A minibinder against avian interleukin-1 receptor antagonist

The target was the interleukin-1 receptor antagonist protein of Neognathae: MEAESIALCHTPTPQTTVFQYRIWDVNQKSLYLRNDQLVAGHLQGTNAALEEKVFWVPNRAFELARLPVILGIQNGTRCLASPPASQPTLQLQDADIRELPRAGTASAAFTFYRSYKDGLWRFESAANPGWFLCTSARGHQPLGLSQHPDDTHLLDFYFQLC

The starting design was an 85-residue minibinder: QPISAEEAFFRVITFLYLAKEEEGSEEIVARAERYVRIYKTLGEREAIRRIIALLREFQRRFPDNPEIRREAEEIIRILEALLAQ

Backbone model:
């Protein structure tokens, strides 16, 4: 068989689809990049083009019943991470969303357990139990992590396939 | 509590990621992914009907994989409940 095209097609064609989602908080704030950080704020006029779409994959290295996901932007080339810490912070790291599950439990910093109730989504850090992805009630602040919803920390998101 | 189409499609997408591990699944996964991608143009209820049919086809093509049968049946149940609303 001189048709080595099958063997030479080891370079992955884009066979793994990563679906695109819009995400916004309960105050209708969208996500965008500012100074290499994800920021939640209202995007007006032509600034609406700055909205970052979000991508996800399940992370099978973790208990599937807990709905473990990895979240990314820019077609999954940059992923949200929360390394373990007593006061964890949210980071945006260069990583391929499609490859992270293959790292097994070493991908814990990139993993969030998603929950859904009454049209609203929450994302709990797998590496930092009890800490959830949040936006600030103040406009144009970076995404972060919080243990509790309150009038300054919003843990609920709308998440819609687009 | 009622299950939304958004939650159902999230579960379908999760299933398709897992099903891709089956040899020979590539074409049927791609068809299901297409219906998820275009559901607003196709219509939500029509997309759900086609995805149910594809999940049943998954069960038929992989009869010796109990995980696929079990997961597909659970998602079919969710999707059928949505159609009944």
């Amino acid at each position: 068989m001189e048709a080595e095209s099958i063997a030479l097609c080891h370079t992955p064609t884009p066979q793994t689809t990563v679906f695109q989602y819009r995400i916004w908080d309960v105050n209708q704030k969208s996500l965008y990049l500012r100074n290499d950080q994800l920021v939640a704020g209202h995007l007006q006029g032509t600034n609406a083009a700055l909205e970052e779409k979000v991508f996800w994959v399940p992370n099978r290295a973790f208990e599937l019943a807990r709905l473990p996901v990895i979240l990314g932007i820019q077609n999954g080339t940059r992923c949200l991470a929360s390394p373990p810490a007593s006061q964890p912070t949210l980071q945006l790291q260069d990583a391929d969303i499609r490859e992270l599950p293959r790292a097994g439990t070493a991908s814990a910093a990139f993993t969030f357990y998603r929950s859904y109730k009454d049209g609203l989504w929450r994302f709990e850090s797998a590496a930092n139990p009890g800490w959830f992805l949040c936006t600030s009630a103040r406009g144009h602040q970076p995404l972060g992590l919080s243990q509790h919803p309150d009038d300054t920390h919003l843990l609920d998101f709308y998440f819609q396939l687009c | 509590q009622p299950i939304s189409a958004e939650e159902a499609f999230f579960r379908v997408i999760t299933f398709l990621y897992l099903a891709k591990e089956e040899e020979g699944s590539e074409e049927i996964v791609a068809r299901a992914e297409r219906y998820v991608r275009i559901y607003k143009t196709l219509g939500e209820r029509e997309a759900i009907r086609r995805i149910i049919a594809l999940l049943r086809e998954f069960q038929r093509r992989f009869p010796d994989n109990p995980e696929i049968r079990r997961e597909a049946e659970e998602i079919i149940r969710i999707l059928e409940a949505l159609l009944a609303q």

The site was a largely hydrophobic patch around the target's Phe19, Trp56, Pro58, Leu64, Val69 and Trp121, bordered by Arg60 and Arg114. The binder's first helix lay across it, supported by the second. All structures and binding effects were predicted by computation, not measured. Each round mutated the running best, initially the starting design, and only improvements were carried forward.

Round 1 made Tyr17Leu in the first helix, where tyrosine touched the target's Thr16, Val57 and Pro58 and hydrogen-bonded with its Thr17 and Arg60. Predicted binding dropped. Leucine kept only the contact with target Pro58, and small gains elsewhere apparently did not compensate.

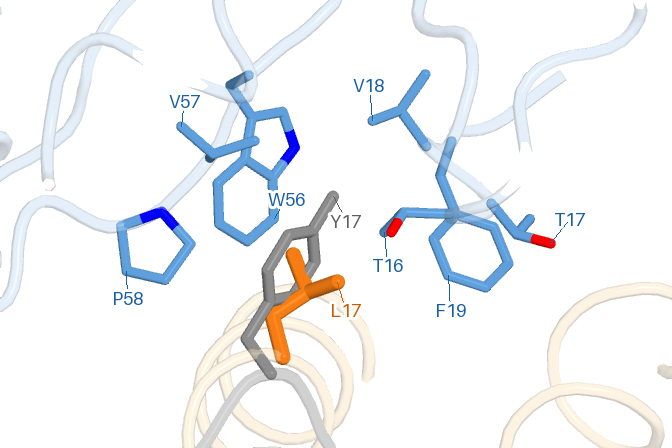
Tyr17Leu is shown with the old side chain gray, the new one orange, and target residues including Thr16, Thr17 and Pro58 blue. Throughout, dashed lines are the polar contacts of just the one model drawn; the text follows the consensus of the predictions, so the two can differ.

Round 2 made Ser4Phe+Phe10Asp+Glu33Thr. Loop residue Ser4 hydrogen-bonded to target Tyr116, first-helix Phe10 lay against target Trp56, Val69, Arg114 and Trp121, and second-helix Glu33 met target Thr17 and Phe19. The prediction placed the variant far below the running best. No reliable complex emerged. A carboxylate among aromatic rings was a plausible cause, although it was not tested alone.

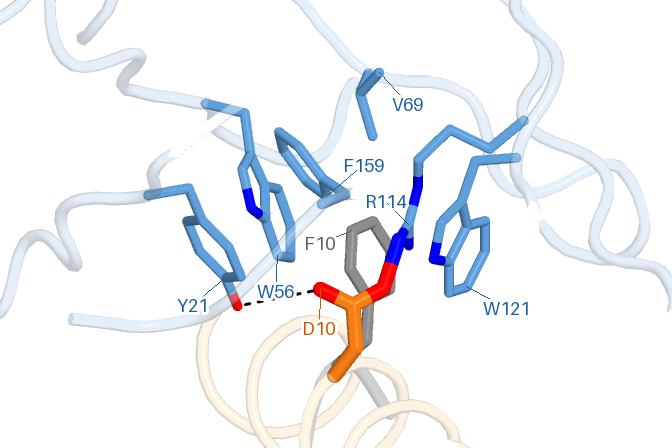
Phe10Asp is shown with target Trp56, Val69, Arg114 and Trp121.

Round 3 made Ile13Pro+Glu67Arg+Ala81Arg. First-helix Ile13 rested on target Phe19, Tyr21 and Trp56, while the other two, in the fourth helix, had no lasting contact. The variant was expected to bind far worse. Its position on the target was unresolved, perhaps because proline, lacking an amide hydrogen, disrupted the main binding helix.

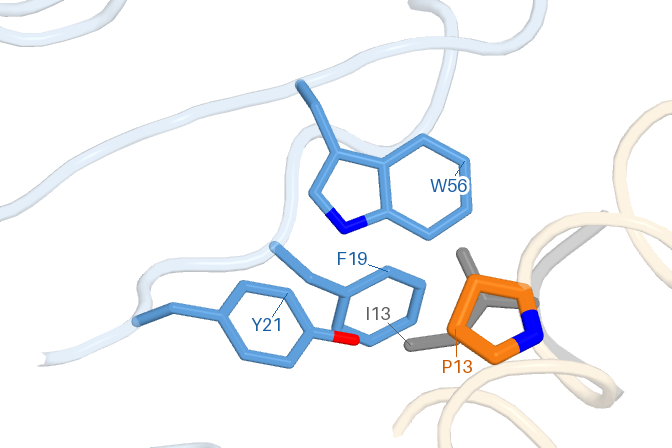
Ile13Pro is shown with target Phe19, Tyr21 and Trp56.

Round 4 made Leu18Trp, at a first-helix position touching target Leu64. The modelled binder gripped about as well as before. Tryptophan kept that contact and added a backbone hydrogen bond to target Arg60, while binder Ser4 lost its bond to target Tyr116. Gains and losses may have cancelled.

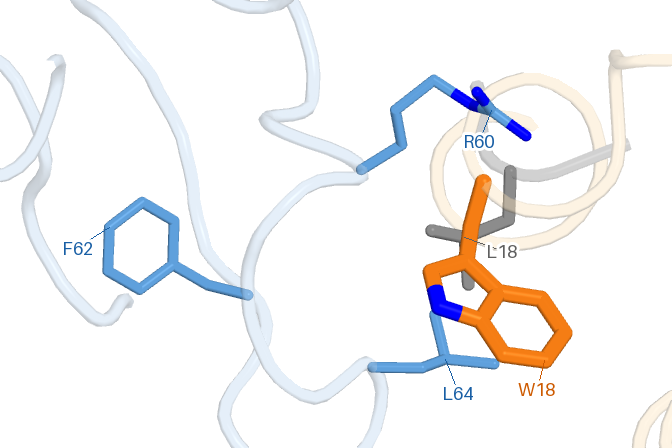
Leu18Trp is shown with target Arg60, Phe62 and Leu64, the old binder overlaid on the new pose.

Round 5 made Phe10Tyr+Ile13Tyr+Lys40Phe. The first two positions covered the aromatic patch around target Trp56, and second-helix Lys40 grazed target Gln160 and Leu161. This binder was predicted to underperform the running best by a wide margin. No dependable binding arrangement was found, possibly because the tyrosines brought too much bulk and polarity to a snug, nonpolar surface.

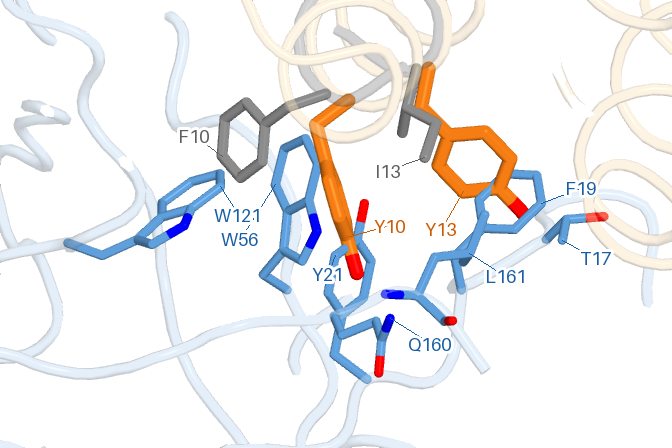
Phe10Tyr+Ile13Tyr is overlaid on the earlier pose, with target Phe19, Tyr21, Trp56 and Trp121.

Round 6 made Tyr17Ile+Leu18Tyr+Lys20His, all in the first helix. Binder Tyr17 reached from target Thr16 to Arg60, Leu18 touched target Leu64, and Lys20 brushed target Thr16 and Thr17. The computed hold loosened. Isoleucine lacked the old hydrogen bonds, the new tyrosine met target Pro58, Arg60 and Leu64, and histidine bonded to the backbone of target Gln15. These contacts did not single out a cause.

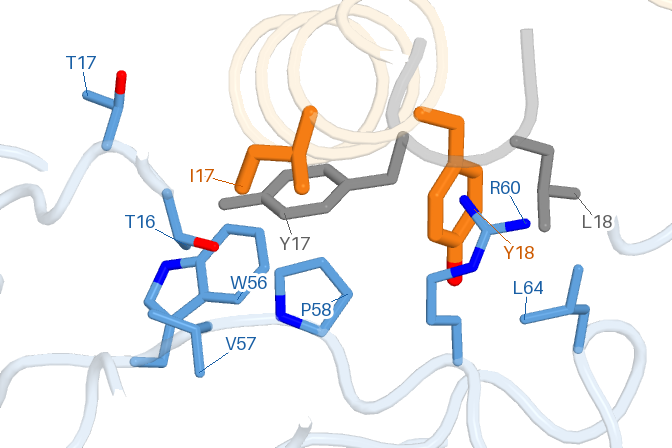
Tyr17Ile+Leu18Tyr is shown with target Thr16, Pro58, Arg60 and Leu64.

Round 7 made Tyr17Ile alone, again replacing the ring that lay on target Thr16, Val57 and Pro58. Predicted binding stayed about level. Isoleucine retained target Val57 and Pro58, and binder Leu18 gained packing nearby. Tyrosine's hydrogen bonds therefore seemed dispensable, and packing differences may explain why leucine had fared worse. The loss in round 6 probably involved its other mutations.

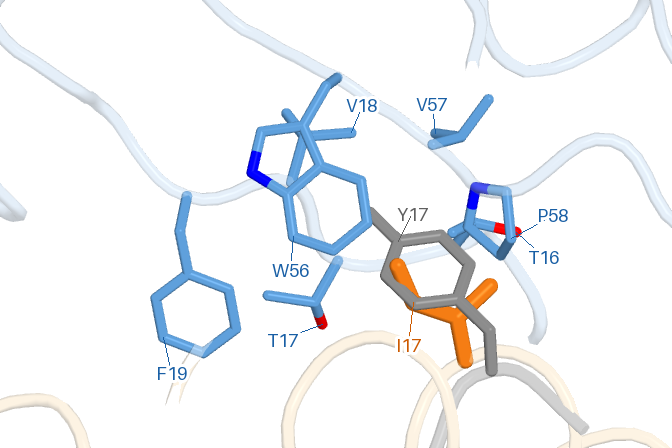
Tyr17Ile is shown with target Thr16, Thr17, Val57 and Pro58.

Round 8 made Ile13Pro+Tyr17Phe+Lys20Gln. Binder Ile13 sat on target Phe19, Tyr21 and Trp56, while Tyr17 engaged target Thr16, Thr17 and Pro58, and Lys20 skimmed the same threonines. The calculation put the variant far below the running best. It could not be placed with confidence. Proline, shared with round 3, was again the likeliest cause.

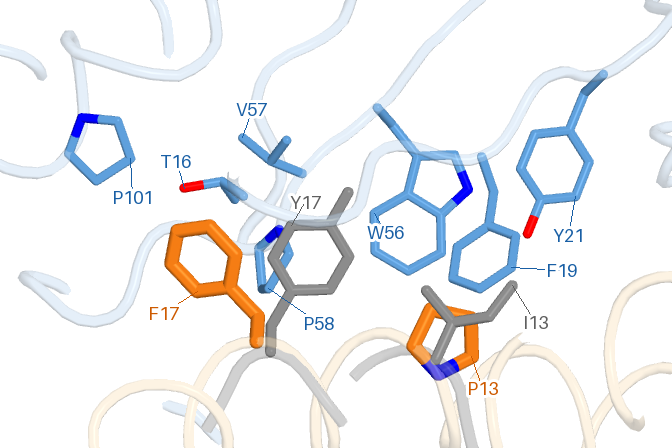
Ile13Pro+Tyr17Phe is shown with target Phe19, Tyr21, Trp56 and Pro58.

Round 9 made Thr14Tyr+Tyr17Leu+Leu18Trp. Along the first helix, Thr14 touched only target Pro58, Tyr17 spanned target Thr16 to Arg60, and Leu18 met target Leu64. The variant was expected to bind better and became the running best. The binder shifted, and its Tyr14 nestled among target Trp56, Pro58, Leu64, Leu67, Pro68 and Val69, hydrogen-bonding to the Pro68 backbone. Binder Leu17 now reached target Phe19 and Trp56, and Trp18 covered target Pro58, Arg60 and Leu64. Tyrosine suits a hydrophobic hollow that offers a polar backbone partner. Neither companion mutation had helped alone, so Tyr14 probably mattered, though the three may have cooperated.

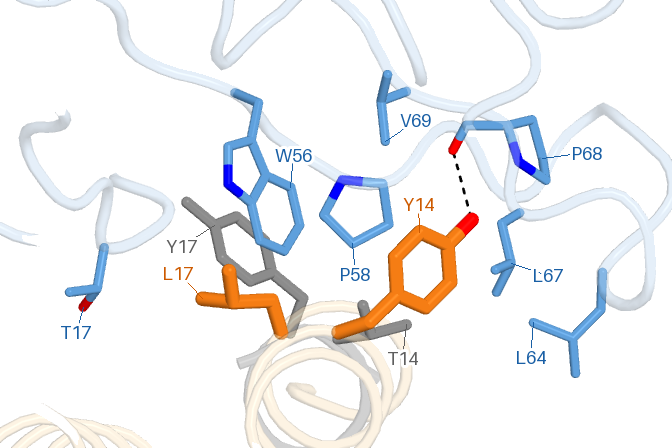
Thr14Tyr+Tyr17Leu is shown with target Trp56, Pro58, Leu64, Leu67, Pro68 and Val69.

Round 10 made Ile13Leu+Tyr14Ala+Glu71Arg. Binder Ile13 touched target Phe19 and Trp56, Tyr14 filled the hollow, and fourth-helix Glu71 leaned on target Leu64. The modelled binder gripped far worse. Leucine preserved its predecessor's contacts and arginine gained a salt bridge to target Glu63, but alanine reached only target Trp56. Emptying the hollow was the most likely cost.

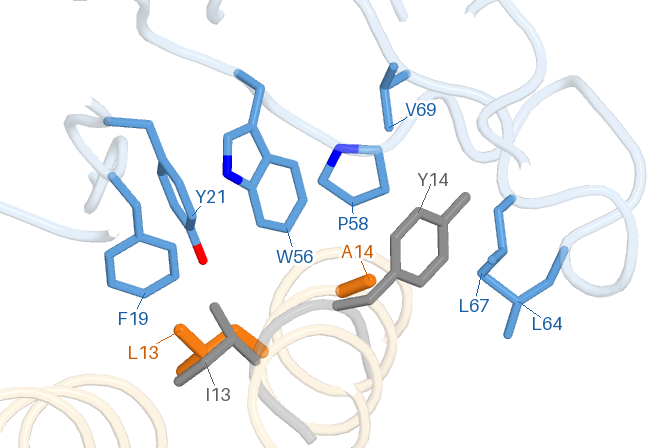
Ile13Leu+Tyr14Ala is shown with target Phe19, Trp56, Pro58 and Leu64.

Round 11 made Glu26Lys in the second helix, where glutamate only grazed target Gln15 and Thr17. This binder roughly matched the running best in predicted binding. Lysine found no stable partner, suggesting that charge mattered little at this edge.

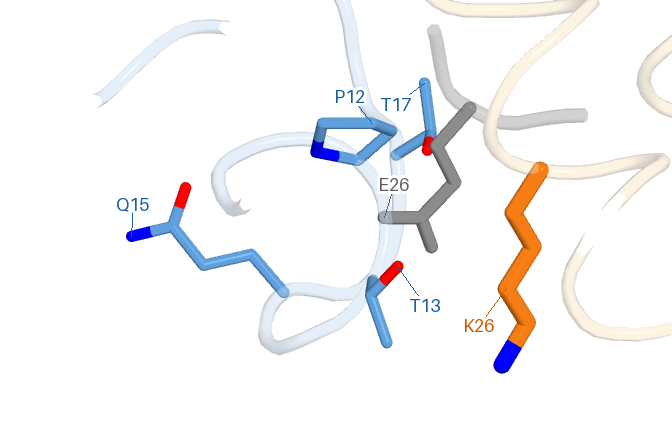
Glu26Lys is shown with target Pro12, Thr13, Gln15 and Thr17.

Round 12 made Phe10Tyr+Ile13Val+Arg37Leu. Binder Phe10 and Ile13 covered the aromatic patch, while second-helix Arg37 touched target Leu161 and bonded to the backbone of target Cys162. The predicted hold loosened. Tyrosine and valine kept the same partners, and leucine met target Phe19 and Leu161 without the hydrogen bond. That loss, a buried hydroxyl or valine's smaller size could each have contributed.

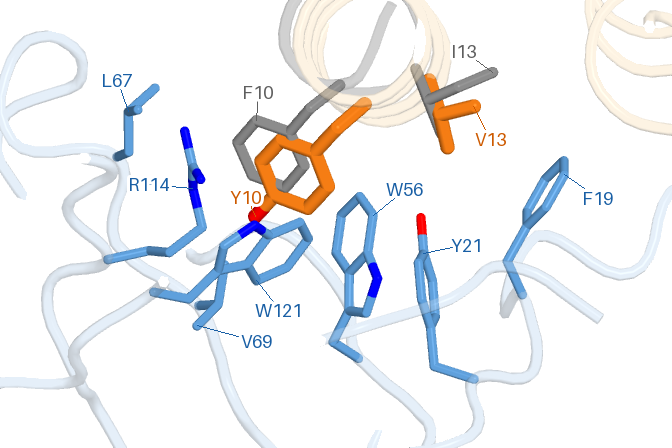
Phe10Tyr+Ile13Val is shown with target Phe19, Trp56, Arg114 and Trp121.

Round 13 made Ser4Pro+Tyr14Thr+Trp18Leu. Binder Ser4 bonded to target Tyr116, Tyr14 occupied the hollow, and Trp18 lay over target Pro58, Arg60 and Leu64. Computed binding dropped steeply. The binder shifted, hydrogen bonds at the mutated positions vanished, and threonine touched only target Trp56 and Pro58. This again suggested that the large rings supported the interface, although proline's share could not be separated.

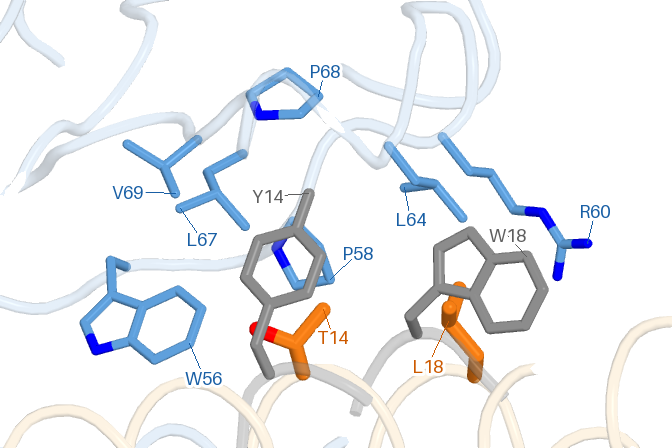
Tyr14Thr+Trp18Leu is shown with target Trp56, Pro58, Arg60, Leu64 and Pro68.

Round 14 made Glu7Gln+Glu33Lys+Arg37Leu. First-helix Glu7 formed a salt bridge with target Arg114, Glu33 touched target Phe19 and Leu161, and Arg37 bonded to target Cys162. The prediction ranked the variant far below the running best. All the replacements still touched the target, but the salt bridge and hydrogen bond were gone. Packing apparently could not substitute for these polar links.

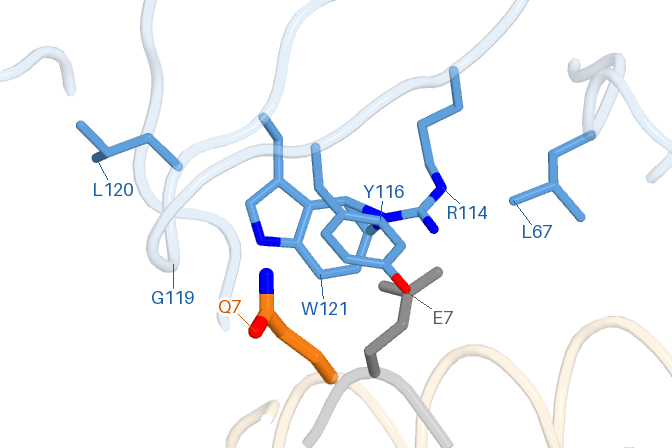
Glu7Gln is shown with target Arg114, Tyr116 and Trp121.

Round 15 made Phe10Leu+Glu21Tyr+Arg37Met. Binder Phe10 pressed against target Trp56, Arg114 and Trp121, first-helix Glu21 paired with target Arg60, and Arg37 held target Cys162. The variant was expected to bind far worse. No convincing complex was obtained, perhaps because an aromatic anchor and polar links were removed together.

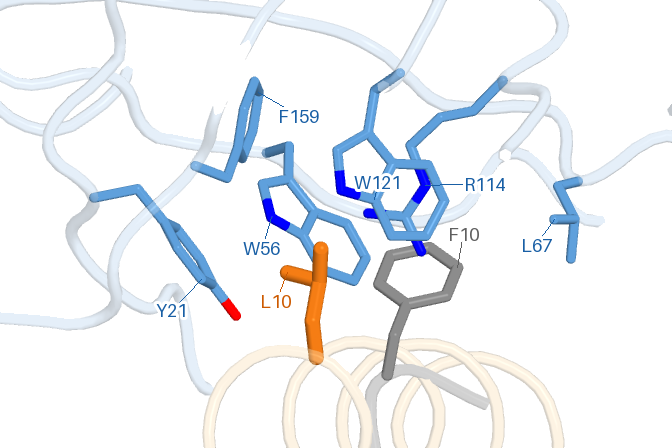
Phe10Leu is shown with target Trp56, Arg114, Trp121 and Phe159.

Round 16 made Val29Gly in the second helix, where valine touched target Phe19. The modelled binder gripped better and became the running best. Glycine had no lasting contact, but binder Ala32 and Val36 now met target Phe19, and binder Lys40 reached target Leu161. Binder Trp18 lost its backbone bond to target Arg60. Removing a side chain may have let the second helix settle closer.

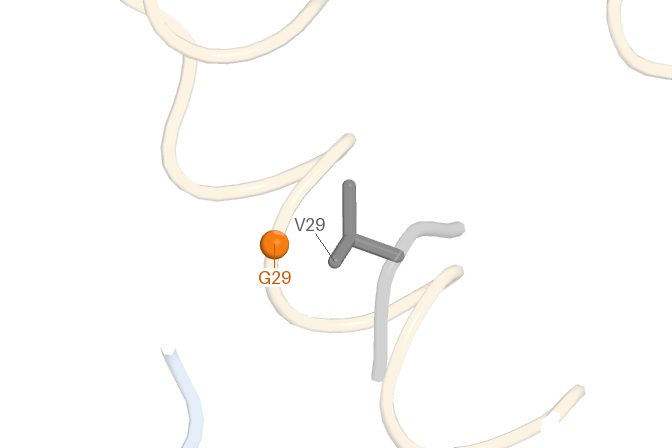
Val29Gly is shown with the old binder overlaid on the new pose and no target residue near enough to draw.

The overall best design carried Thr14Tyr+Tyr17Leu+Leu18Trp+Val29Gly and was predicted, with a confidently modelled interface, to bind far better than the start: QPISAEEAFFRVIYFLLWAKEEEGSEEIGARAERYVRIYKTLGEREAIRRIIALLREFQRRFPDNPEIRREAEEIIRILEALLAQ

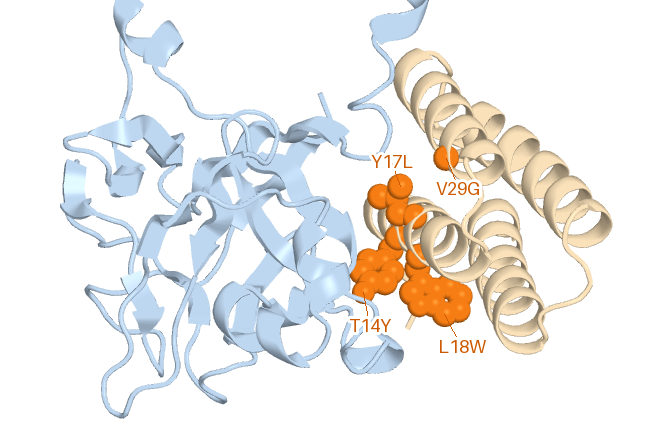
The final complex is shown with the target pale blue, the binder pale orange and the changed side chains as orange spheres.

The predictions favored a hydrophobic face on the binder's first helix: phenylalanine at 10 against target Trp56 and Trp121, isoleucine at 13 against target Phe19 and Trp56, and tyrosine at 14, filling the hollow and bonding to the backbone of target Pro68. Leucine at 17 and tryptophan at 18 were favored only alongside that tyrosine. In the second helix, glycine at 29 appeared to let Ala32 and Val36 cover target Phe19.

Around this core, the best model paired binder Glu7, Glu21 and Glu22 with target Arg114, Arg102 and Arg60, respectively, and bonded binder Lys40 to the backbone of target Cys162. The predictions disfavored proline at binder position 13, a small residue at 14, replacement of Phe10, and loss of the polar links made by Glu7 and Arg37, although each of these cautions came from mutations tested in combination.